# Mutating a minibinder against a leucine rich repeat variant

The target is a leucine rich repeat variant.

Target sequence: MITSADEFKRLRTSDDLDEQDRATHEPADEQVWLEVVARFPELRSWVARNKTVPLSILRLLAADPDPDVRSEVAMKRKLDRALFEALADDPDPGVRRRLIWNRQTPADLLARLATDPLLAADAAERMRATAD

Starting binder sequence: FKNFLKYFEDFSNAALEIAGFFLQNKDKLLGLPAKEIVDIIMKEFPKFFSDKAIKKLREKFDGAGKVTNEKDAIEFLTAIDEILKDEYEDDQ

Folding the sequences together gives this model.
Amino acid sequence: MITSADEFKRLRTSDDLDEQDRATHEPADEQVWLEVVARFPELRSWVARNKTVPLSILRLLAADPDPDVRSEVAMKRKLDRALFEALADDPDPGVRRRLIWNRQTPADLLARLATDPLLAADAAERMRATAD
Amino acid sequence: FKNFLKYFEDFSNAALEIAGFFLQNKDKLLGLPAKEIVDIIMKEFPKFFSDKAIKKLREKFDGAGKVTNEKDAIEFLTAIDEILKDEYEDDQ
């Protein structure tokens, strides 16, 4: 378990790949994640990448000004409907594209995303995969 | 390549998007050594790959043969997913 924001930063920025791996796999209390988000904006995408990060933190990061952070949230499988809707309306087409390839994206939102000409190639391939 | 993406039902979301990219570009990717296709994929999706994933992919595909057909492509993408799934699959 990661017990402080400083520990997460040390692990994530270490030259030791095993320590970087701990930052990806280990849980932390929500308060630790909130402190990382507040103190280390450059690490927010890595917070979203953590395999155990709670939905409350993902909801916070879905509103982040950096589309790379929001794209990382859009790749998560454990999003709720409200988050899927918010990300489907994201102004960045890269964020919206992540949802096309997210296996958990609800079918009605996938169909809506497919009407966007910027996403047509991704949508065509994704819909071909679901054809019988 | 009909129903190609159905082989990847259990893939991580990152690996599924990579498989879609492969399919969209198969005419220019088929026939290349696996190493070169990995380099193309990492250039297209630079944020998908941690340092550990990059190291594993380069070791896996160093000296690997060409990806010439659907069977080769399935094996190639499955190996990519195995490396990425360790980092991208949410714990249940």
């Amino acid at each position: 378990m990661i017990t402080s924001a400083d520990e997460f930063k040390r692990l994530r920025t270490s030259d030791d790949l095993d320590e970087q791996d701990r930052a990806t796999h280990e849980p932390a209390d929500e308060q630790v994640w909130l402190e990382v988000v507040a103190r280390f904006p450059e690490l927010r995408s890595w917070v979203a990448r953590n395999k155990t990060v709670p939905l409350s933190i993902l909801r916070l990061l879905a509103a982040d000004p950096d589309p790379d952070v929001r794209s990382e949230v859009a790749m998560k499988r454990k999003l709720d409907r409200a988050l899927f809707e918010a990300l489907a309306d994201d102004p960045d087409p890269g964020v919206r594209r992540r949802l096309i390839w997210n296996r958990q994206t609800p079918a009605d939102l996938l169909a809506r995303l497919a009407t966007d000409p910027l996403l047509a190639a991704d949508a065509a391939e994704r819909m071909r995969a679901t054809a019988d | 390549f009909k129903n190609f993406l159905k082989y990847f039902e259990d893939f991580s979301n990152a690996a599924l998007e990579i498989a879609g990219f492969f399919l969209q570009n198969k005419d220019k990717l088929l026939g290349l050594p696996a190493k070169e296709i990995v380099d193309i994929i990492m250039k297209e999706f630079p944020k998908f790959f941690s340092d550990k994933a990059i190291k594993k992919l380069r070791e896996k595909f160093d000296g690997a043969g060409k990806v010439t057909n659907e069977k080769d492509a399935i094996e190639f993408l499955t190996a990519i997913d195995e490396i990425l799934k360790d980092e991208y699959e949410d714990d249940q």

All structures and binding outcomes here are computed predictions, not laboratory measurements.

## Trial 1

In our computational screen, F11->L + N13->E + L23->D + K47->R is predicted to weaken binding, so the starting design remains the parent sequence, the best so far. On the binder's first helix, N13 hydrogen bonds to target N102 and the backbones of M75 and R103. Glutamate keeps only the R103 bond, though it adds a salt bridge to target R77. Binder D23 also brings negative charge near target E125. Either change could contribute.

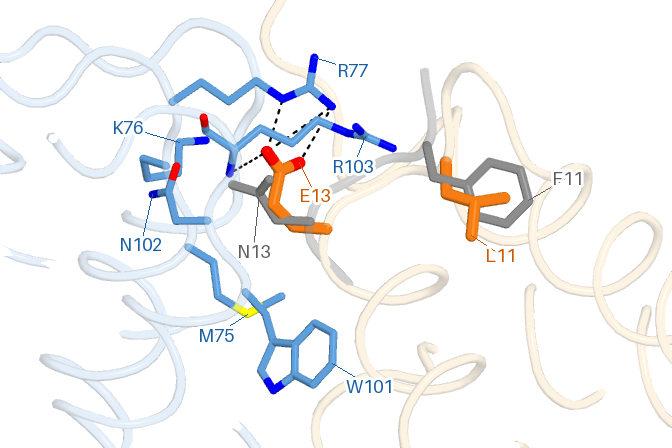
N13->E and F11->L, with old side chains in gray, new ones in orange and target residues, including M75, R77, N102 and R103, in blue. These views use one predicted model apiece and draw its polar contacts as dashes; the text goes by what most predictions agree on, which may be fewer bonds.

## Trial 2

With N3->L + N13->F + E87->Q + D91->Y, the binder is expected to bind far less avidly, and no reliable pose emerges. The mutations remove N13's hydrogen bonding group and the charges that pair with target R49 and K51, but their effects cannot be separated.

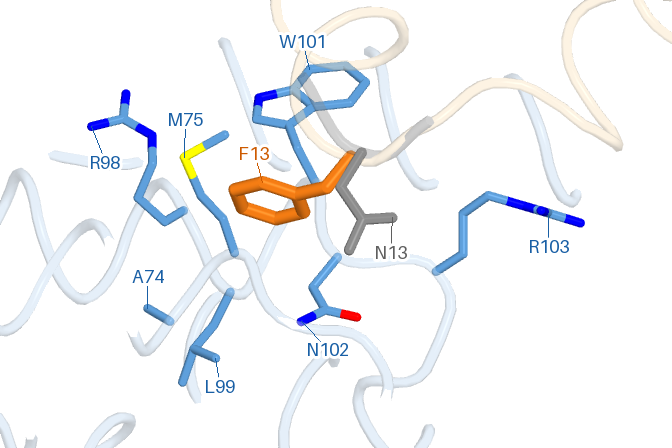
N13->F laid onto the parent's pose, near target M75, W101, N102 and R103.

## Trial 3

Once N13->Y is introduced, predicted binding becomes weaker. Tyrosine lies against target M75, R77 and W101 through R103 and keeps the hydrogen bond to N102, but loses both bonds to the target backbone. Broader contact apparently cannot replace a small amide that both donates and accepts hydrogen bonds.

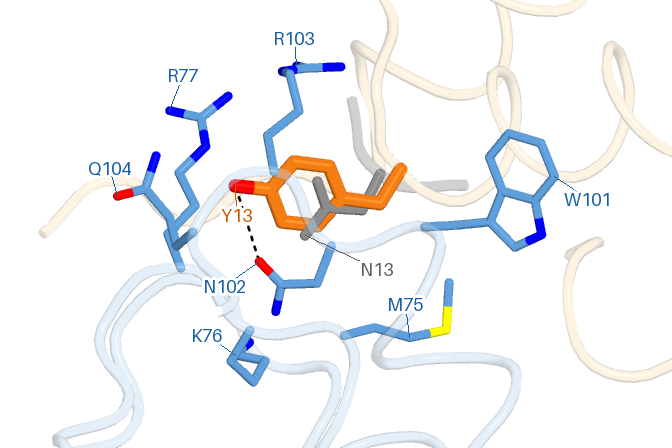
N13->Y among target M75, R77, W101, N102 and R103.

## Trial 4

Versus the parent sequence, G20->K is modelled to bind far worse, with no dependable placement. Binder G20, in the first helix, just grazes target W101 and E125. Lysine could in principle pair with that glutamate, but there may be no room for it.

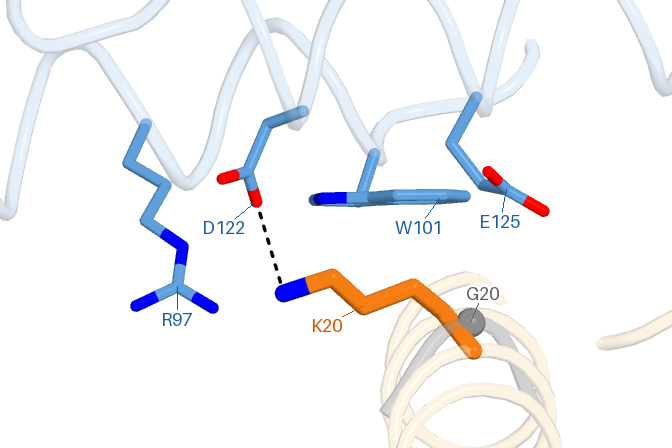
G20->K near target R97, W101, D122 and E125.

## Trial 5

The prediction for G20->I places it far below the parent sequence, again without a trustworthy pose. Charged and hydrophobic replacements now fare alike, suggesting that glycine's small size lets the helix approach target W101.

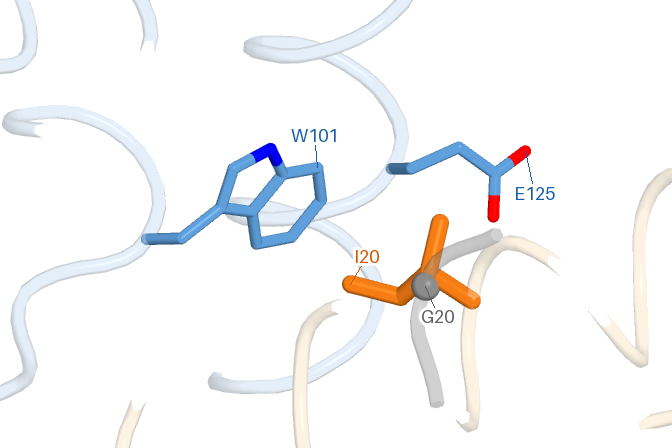
G20->I beside target W101 and E125.

## Trial 6

The predicted effect of E87->Y is weaker binding. In the binder's fourth helix, E87 forms a salt bridge with target R49. Tyrosine keeps contact with target T24, reaches H25 and hydrogen bonds to D21, but these seem a poor exchange for the charge pair.

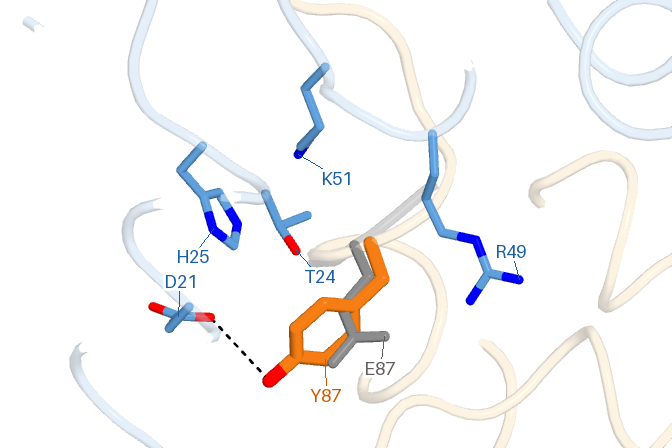
E87->Y with target D21, T24, H25 and R49.

## Trial 7

In the screen, L5->I + D10->W + Q24->Y + Y88->E is predicted to weaken binding sharply, leaving the pose uncertain. Binder Y88, in the tail, normally rests against target R49 and M75 and hydrogen bonds to R49. Losing its ring is one possible cause among four.

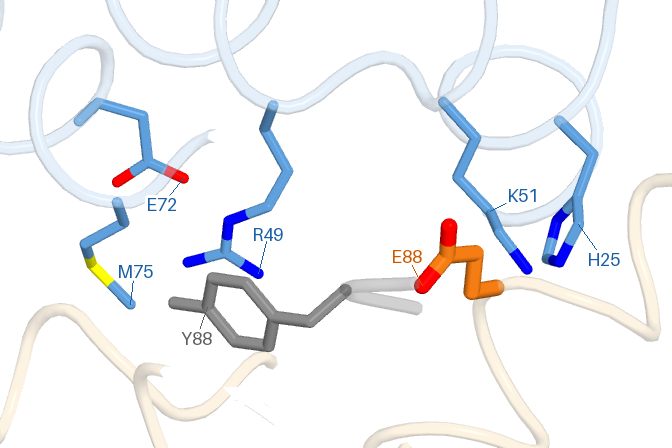
Y88->E laid onto the parent's pose, near target R49, E72 and M75.

## Trial 8

With N13->Q + G20->S + F48->Y + K52->R, the binder is expected to hold the target much less tightly. There is no reliable structure to inspect. Binder positions 13 and 20 already look sensitive, so the result says little about the other two mutations.

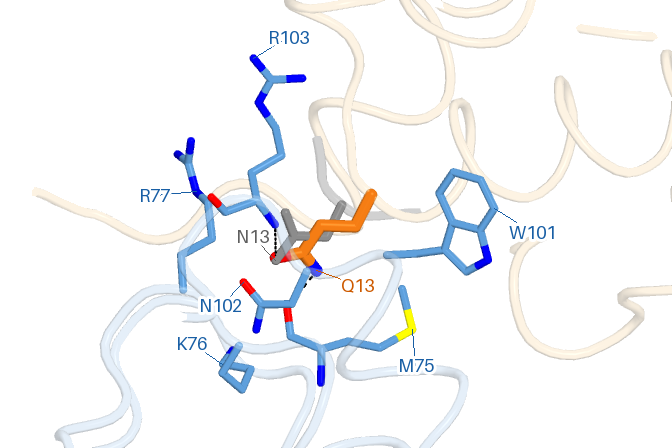
N13->Q near target M75, N102 and R103.

## Trial 9

Once N3->Y + F11->D + E17->N + Q24->Y is introduced, the design becomes a far weaker predicted binder with no settled pose. Binder E17, in the first helix, normally touches target W101 and pairs with R98. Neutral asparagine cannot form that salt bridge, which may be part of the cost.

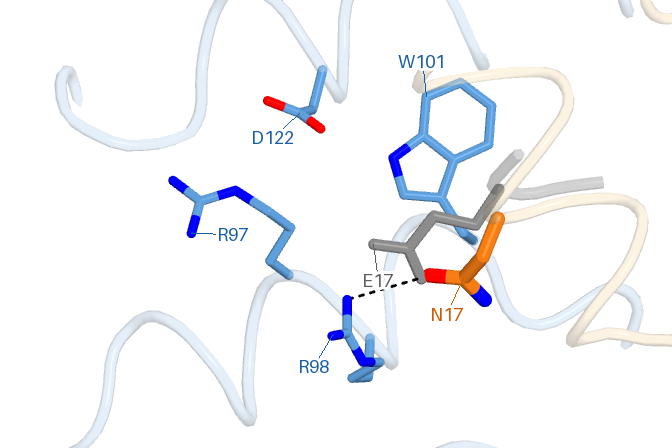
E17->N with target R97, R98, W101 and D122.

## Trial 10

Compared with the parent sequence, K52->F is computed to bind worse. This position in the binder's third helix trades a salt bridge with target D21 for hydrophobic contact with L17. With target D18 also nearby, the patch appears to prefer a positive charge.

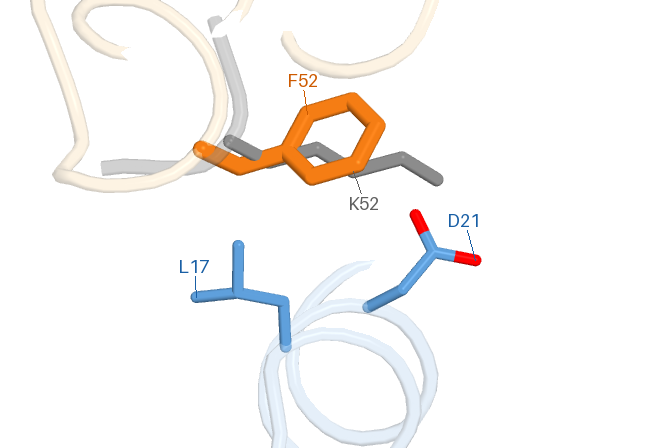
K52->F beside target L17 and D21.

## Trial 11

The prediction puts F48->D about level with the parent sequence, which stays unchanged. The binder's loop phenylalanine leans on target M75 and R98. Aspartate instead forms a salt bridge with R98 and a backbone hydrogen bond to target R49, while approaching the target's negative E72. The gains and losses may cancel.

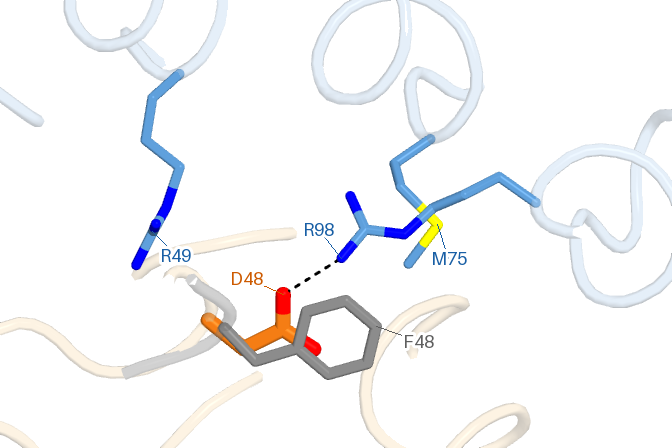
F48->D with target R49, M75 and R98.

## Trial 12

The expected effect of N13->F alone is much weaker binding, with no credible pose. Phenylalanine lacks even the hydroxyl of tyrosine, which fares less badly. This supports the idea that the target pocket around N102 calls for hydrogen bonds.

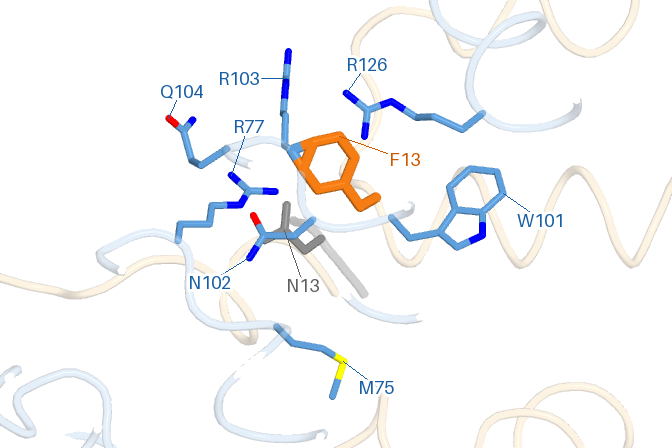
N13->F among target M75, W101, N102 and R103.

## Trial 13

In our screen, F49->W is predicted to strengthen binding, and it joins the parent sequence. Binder F49 sits in a loop without lasting target contact, and tryptophan only brushes target R49. Its neighbor, binder F48, gains a backbone hydrogen bond to that arginine, so the larger ring may help by positioning the loop.

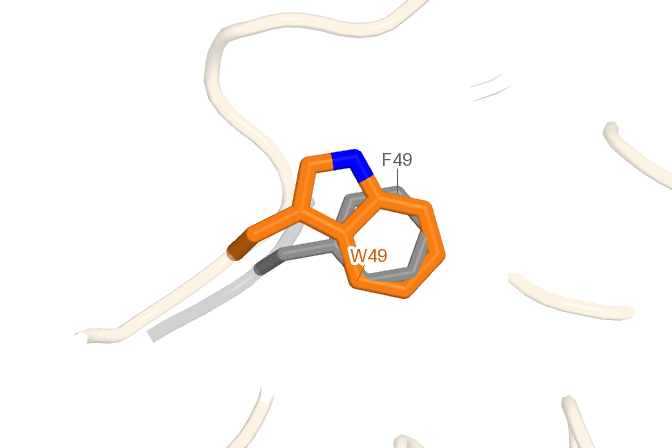
F49->W, with no target residue close enough to be drawn.

## Trial 14

With N3->G + K47->R + K52->R + E89->D, the binder is predicted to bind more avidly, and all four mutations carry forward. Binder R52 forms salt bridges with target D18 and D21 and touches L17, where lysine pairs only with D21. Binder R47 keeps the salt bridge to target D68 and adds a hydrogen bond to S45.

Binder D89 preserves the links to target K51 and R77, while G3 gives up a hydrogen bond to target D132. Arginine's ability to engage several partners is a plausible source of the gain, though no mutation is isolated.

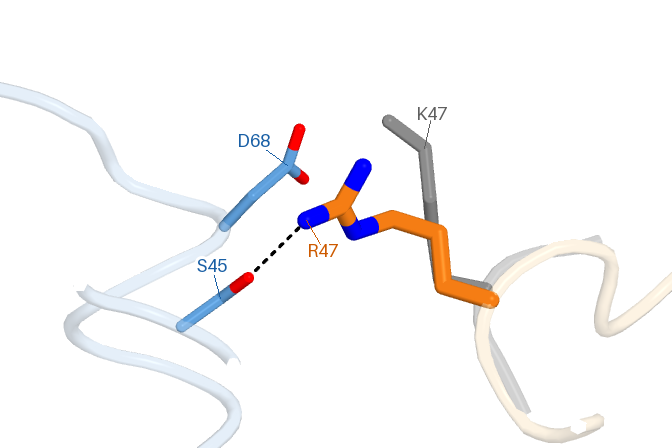
K47->R with target S45 and D68.

## Trial 15

Once W49->Q is introduced, modelled binding becomes far weaker. Losing a glancing contact with target R49 hardly explains this. Farther away, binder F8, A14 and Q24 lose contacts with target R103, M75 and D122, respectively. An aromatic residue at 49 may therefore support the binder's overall shape.

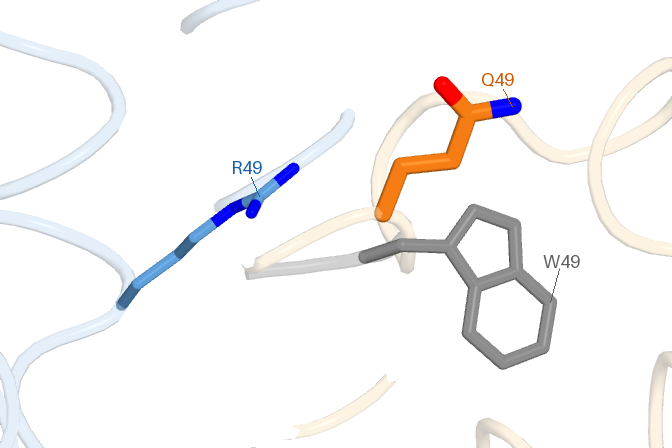
W49->Q near target R49.

## Trial 16

Versus the parent sequence, E9->D is predicted to bind about equally well, and it is not kept. This binder loop residue hydrogen bonds to target R103 through its own backbone in both versions, which probably explains why shortening the side chain matters little.

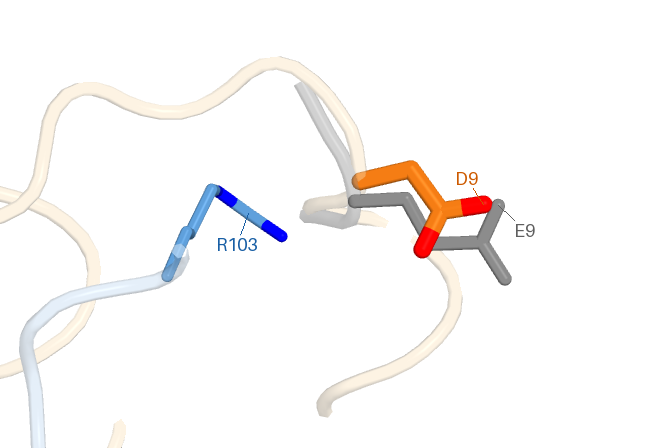
E9->D beside target R103.

## Trial 17

The computation places E17->L + E44->F + F48->Y + D91->E below the parent sequence. Binder E17 loses its salt bridges to target R97 and R98, and E44 loses its own to R97. Leucine offers packing against target M75, R98 and W101, while F44 finds no steady partner. Binder Y48 shifts toward target R49 and E72, and E91 keeps the backbone bond to target K51. The lost charge pairs are reasonable, unproven suspects.

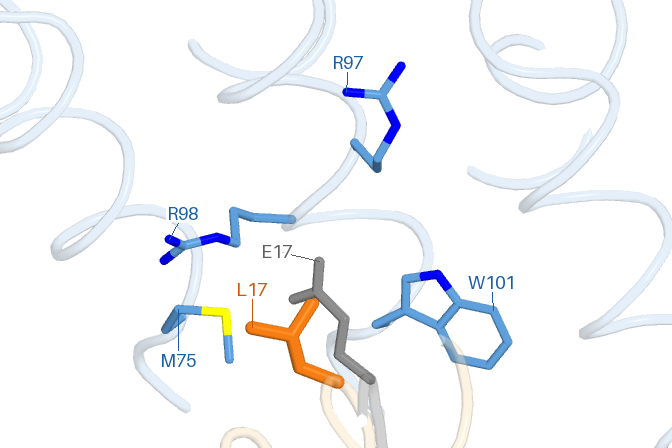
E17->L among target M75, R97, R98 and W101.

## Trial 18

The predicted effect of F11->L is stronger binding, and it enters the parent sequence. The loop backbone here keeps its hydrogen bond to target R77 but loses the one to R103. Meanwhile, binder G3 and F4 gain backbone pairing with target R128 and A129, and binder K2 meets target A131. Leucine may let the N-terminal segment settle differently.

F11->L and K47->R both appear in trial 1, so suspicion there falls more on N13->E or L23->D, although the background differs.

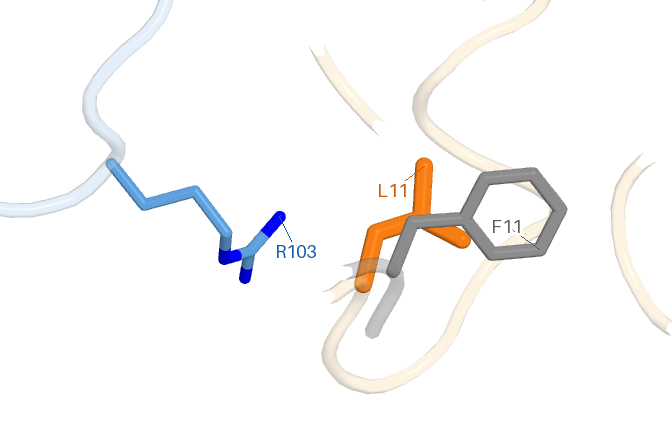
F11->L near target R103.

## Trial 19

In the screen, D90->W is predicted to weaken binding, so it is dropped. In the binder's tail, D90 nestles against target K76, R77 and K78 and hydrogen bonds to the backbones of the last two. Tryptophan only skims target K51 and R77. A small acid seems better suited to this positive loop.

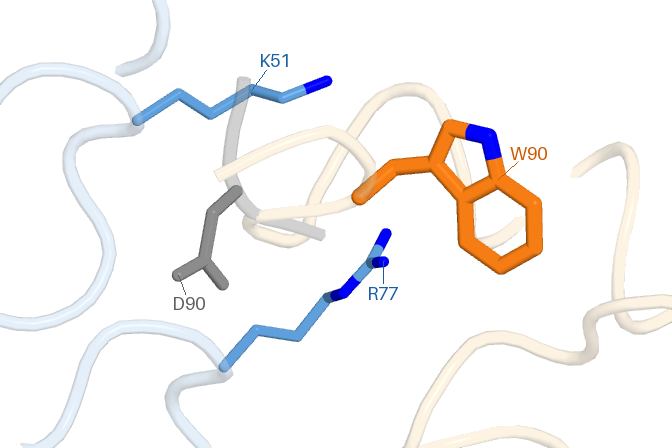
D90->W, with the old binder laid onto the new pose, near target K51 and R77.

## The resulting design

The best design carries N3->G + F11->L + K47->R + F49->W + K52->R + E89->D. It is predicted to bind far better than the start, with a confidently modelled interface.

Final sequence: FKGFLKYFEDLSNAALEIAGFFLQNKDKLLGLPAKEIVDIIMKEFPRFWSDRAIKKLREKFDGAGKVTNEKDAIEFLTAIDEILKDEYDDDQ

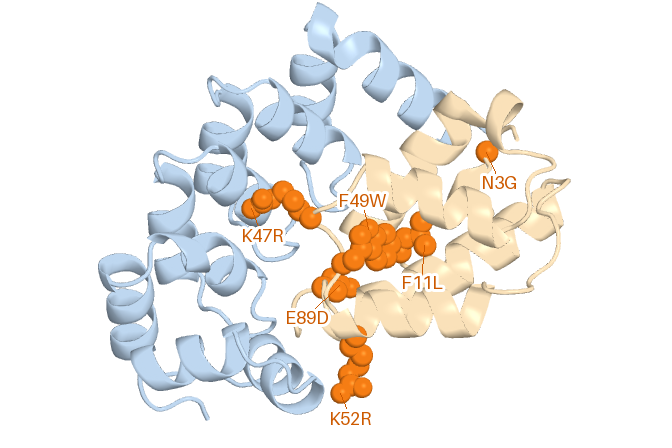
The whole final complex, with the target in pale blue, the binder in pale orange and side chains that differ from the start as orange spheres.

## What this target wants from a binder

Along the binder's first helix, the predictions favor asparagine at 13 for hydrogen bonds around target M75 and N102, and glycine at 20. Binder L16 and E17 cover target W101, with E17 also pairing with R98.

They also favor matching the local charge. Positive side chains at binder 47 and 52 face target D68 and the D18 and D21 patch, while the acidic tail at 89 to 91 meets target K51 and K76 through K78. Binder Y88 adds packing against target R49 and M75. Tryptophan at binder 49 and leucine at 11 are preferred too, apparently because they shape contacts elsewhere.

The changes to avoid, by these predictions, are bulk at binder 20, glutamine at 49, and aromatic rings in place of the polar side chains at 13, 52, 87 and 90.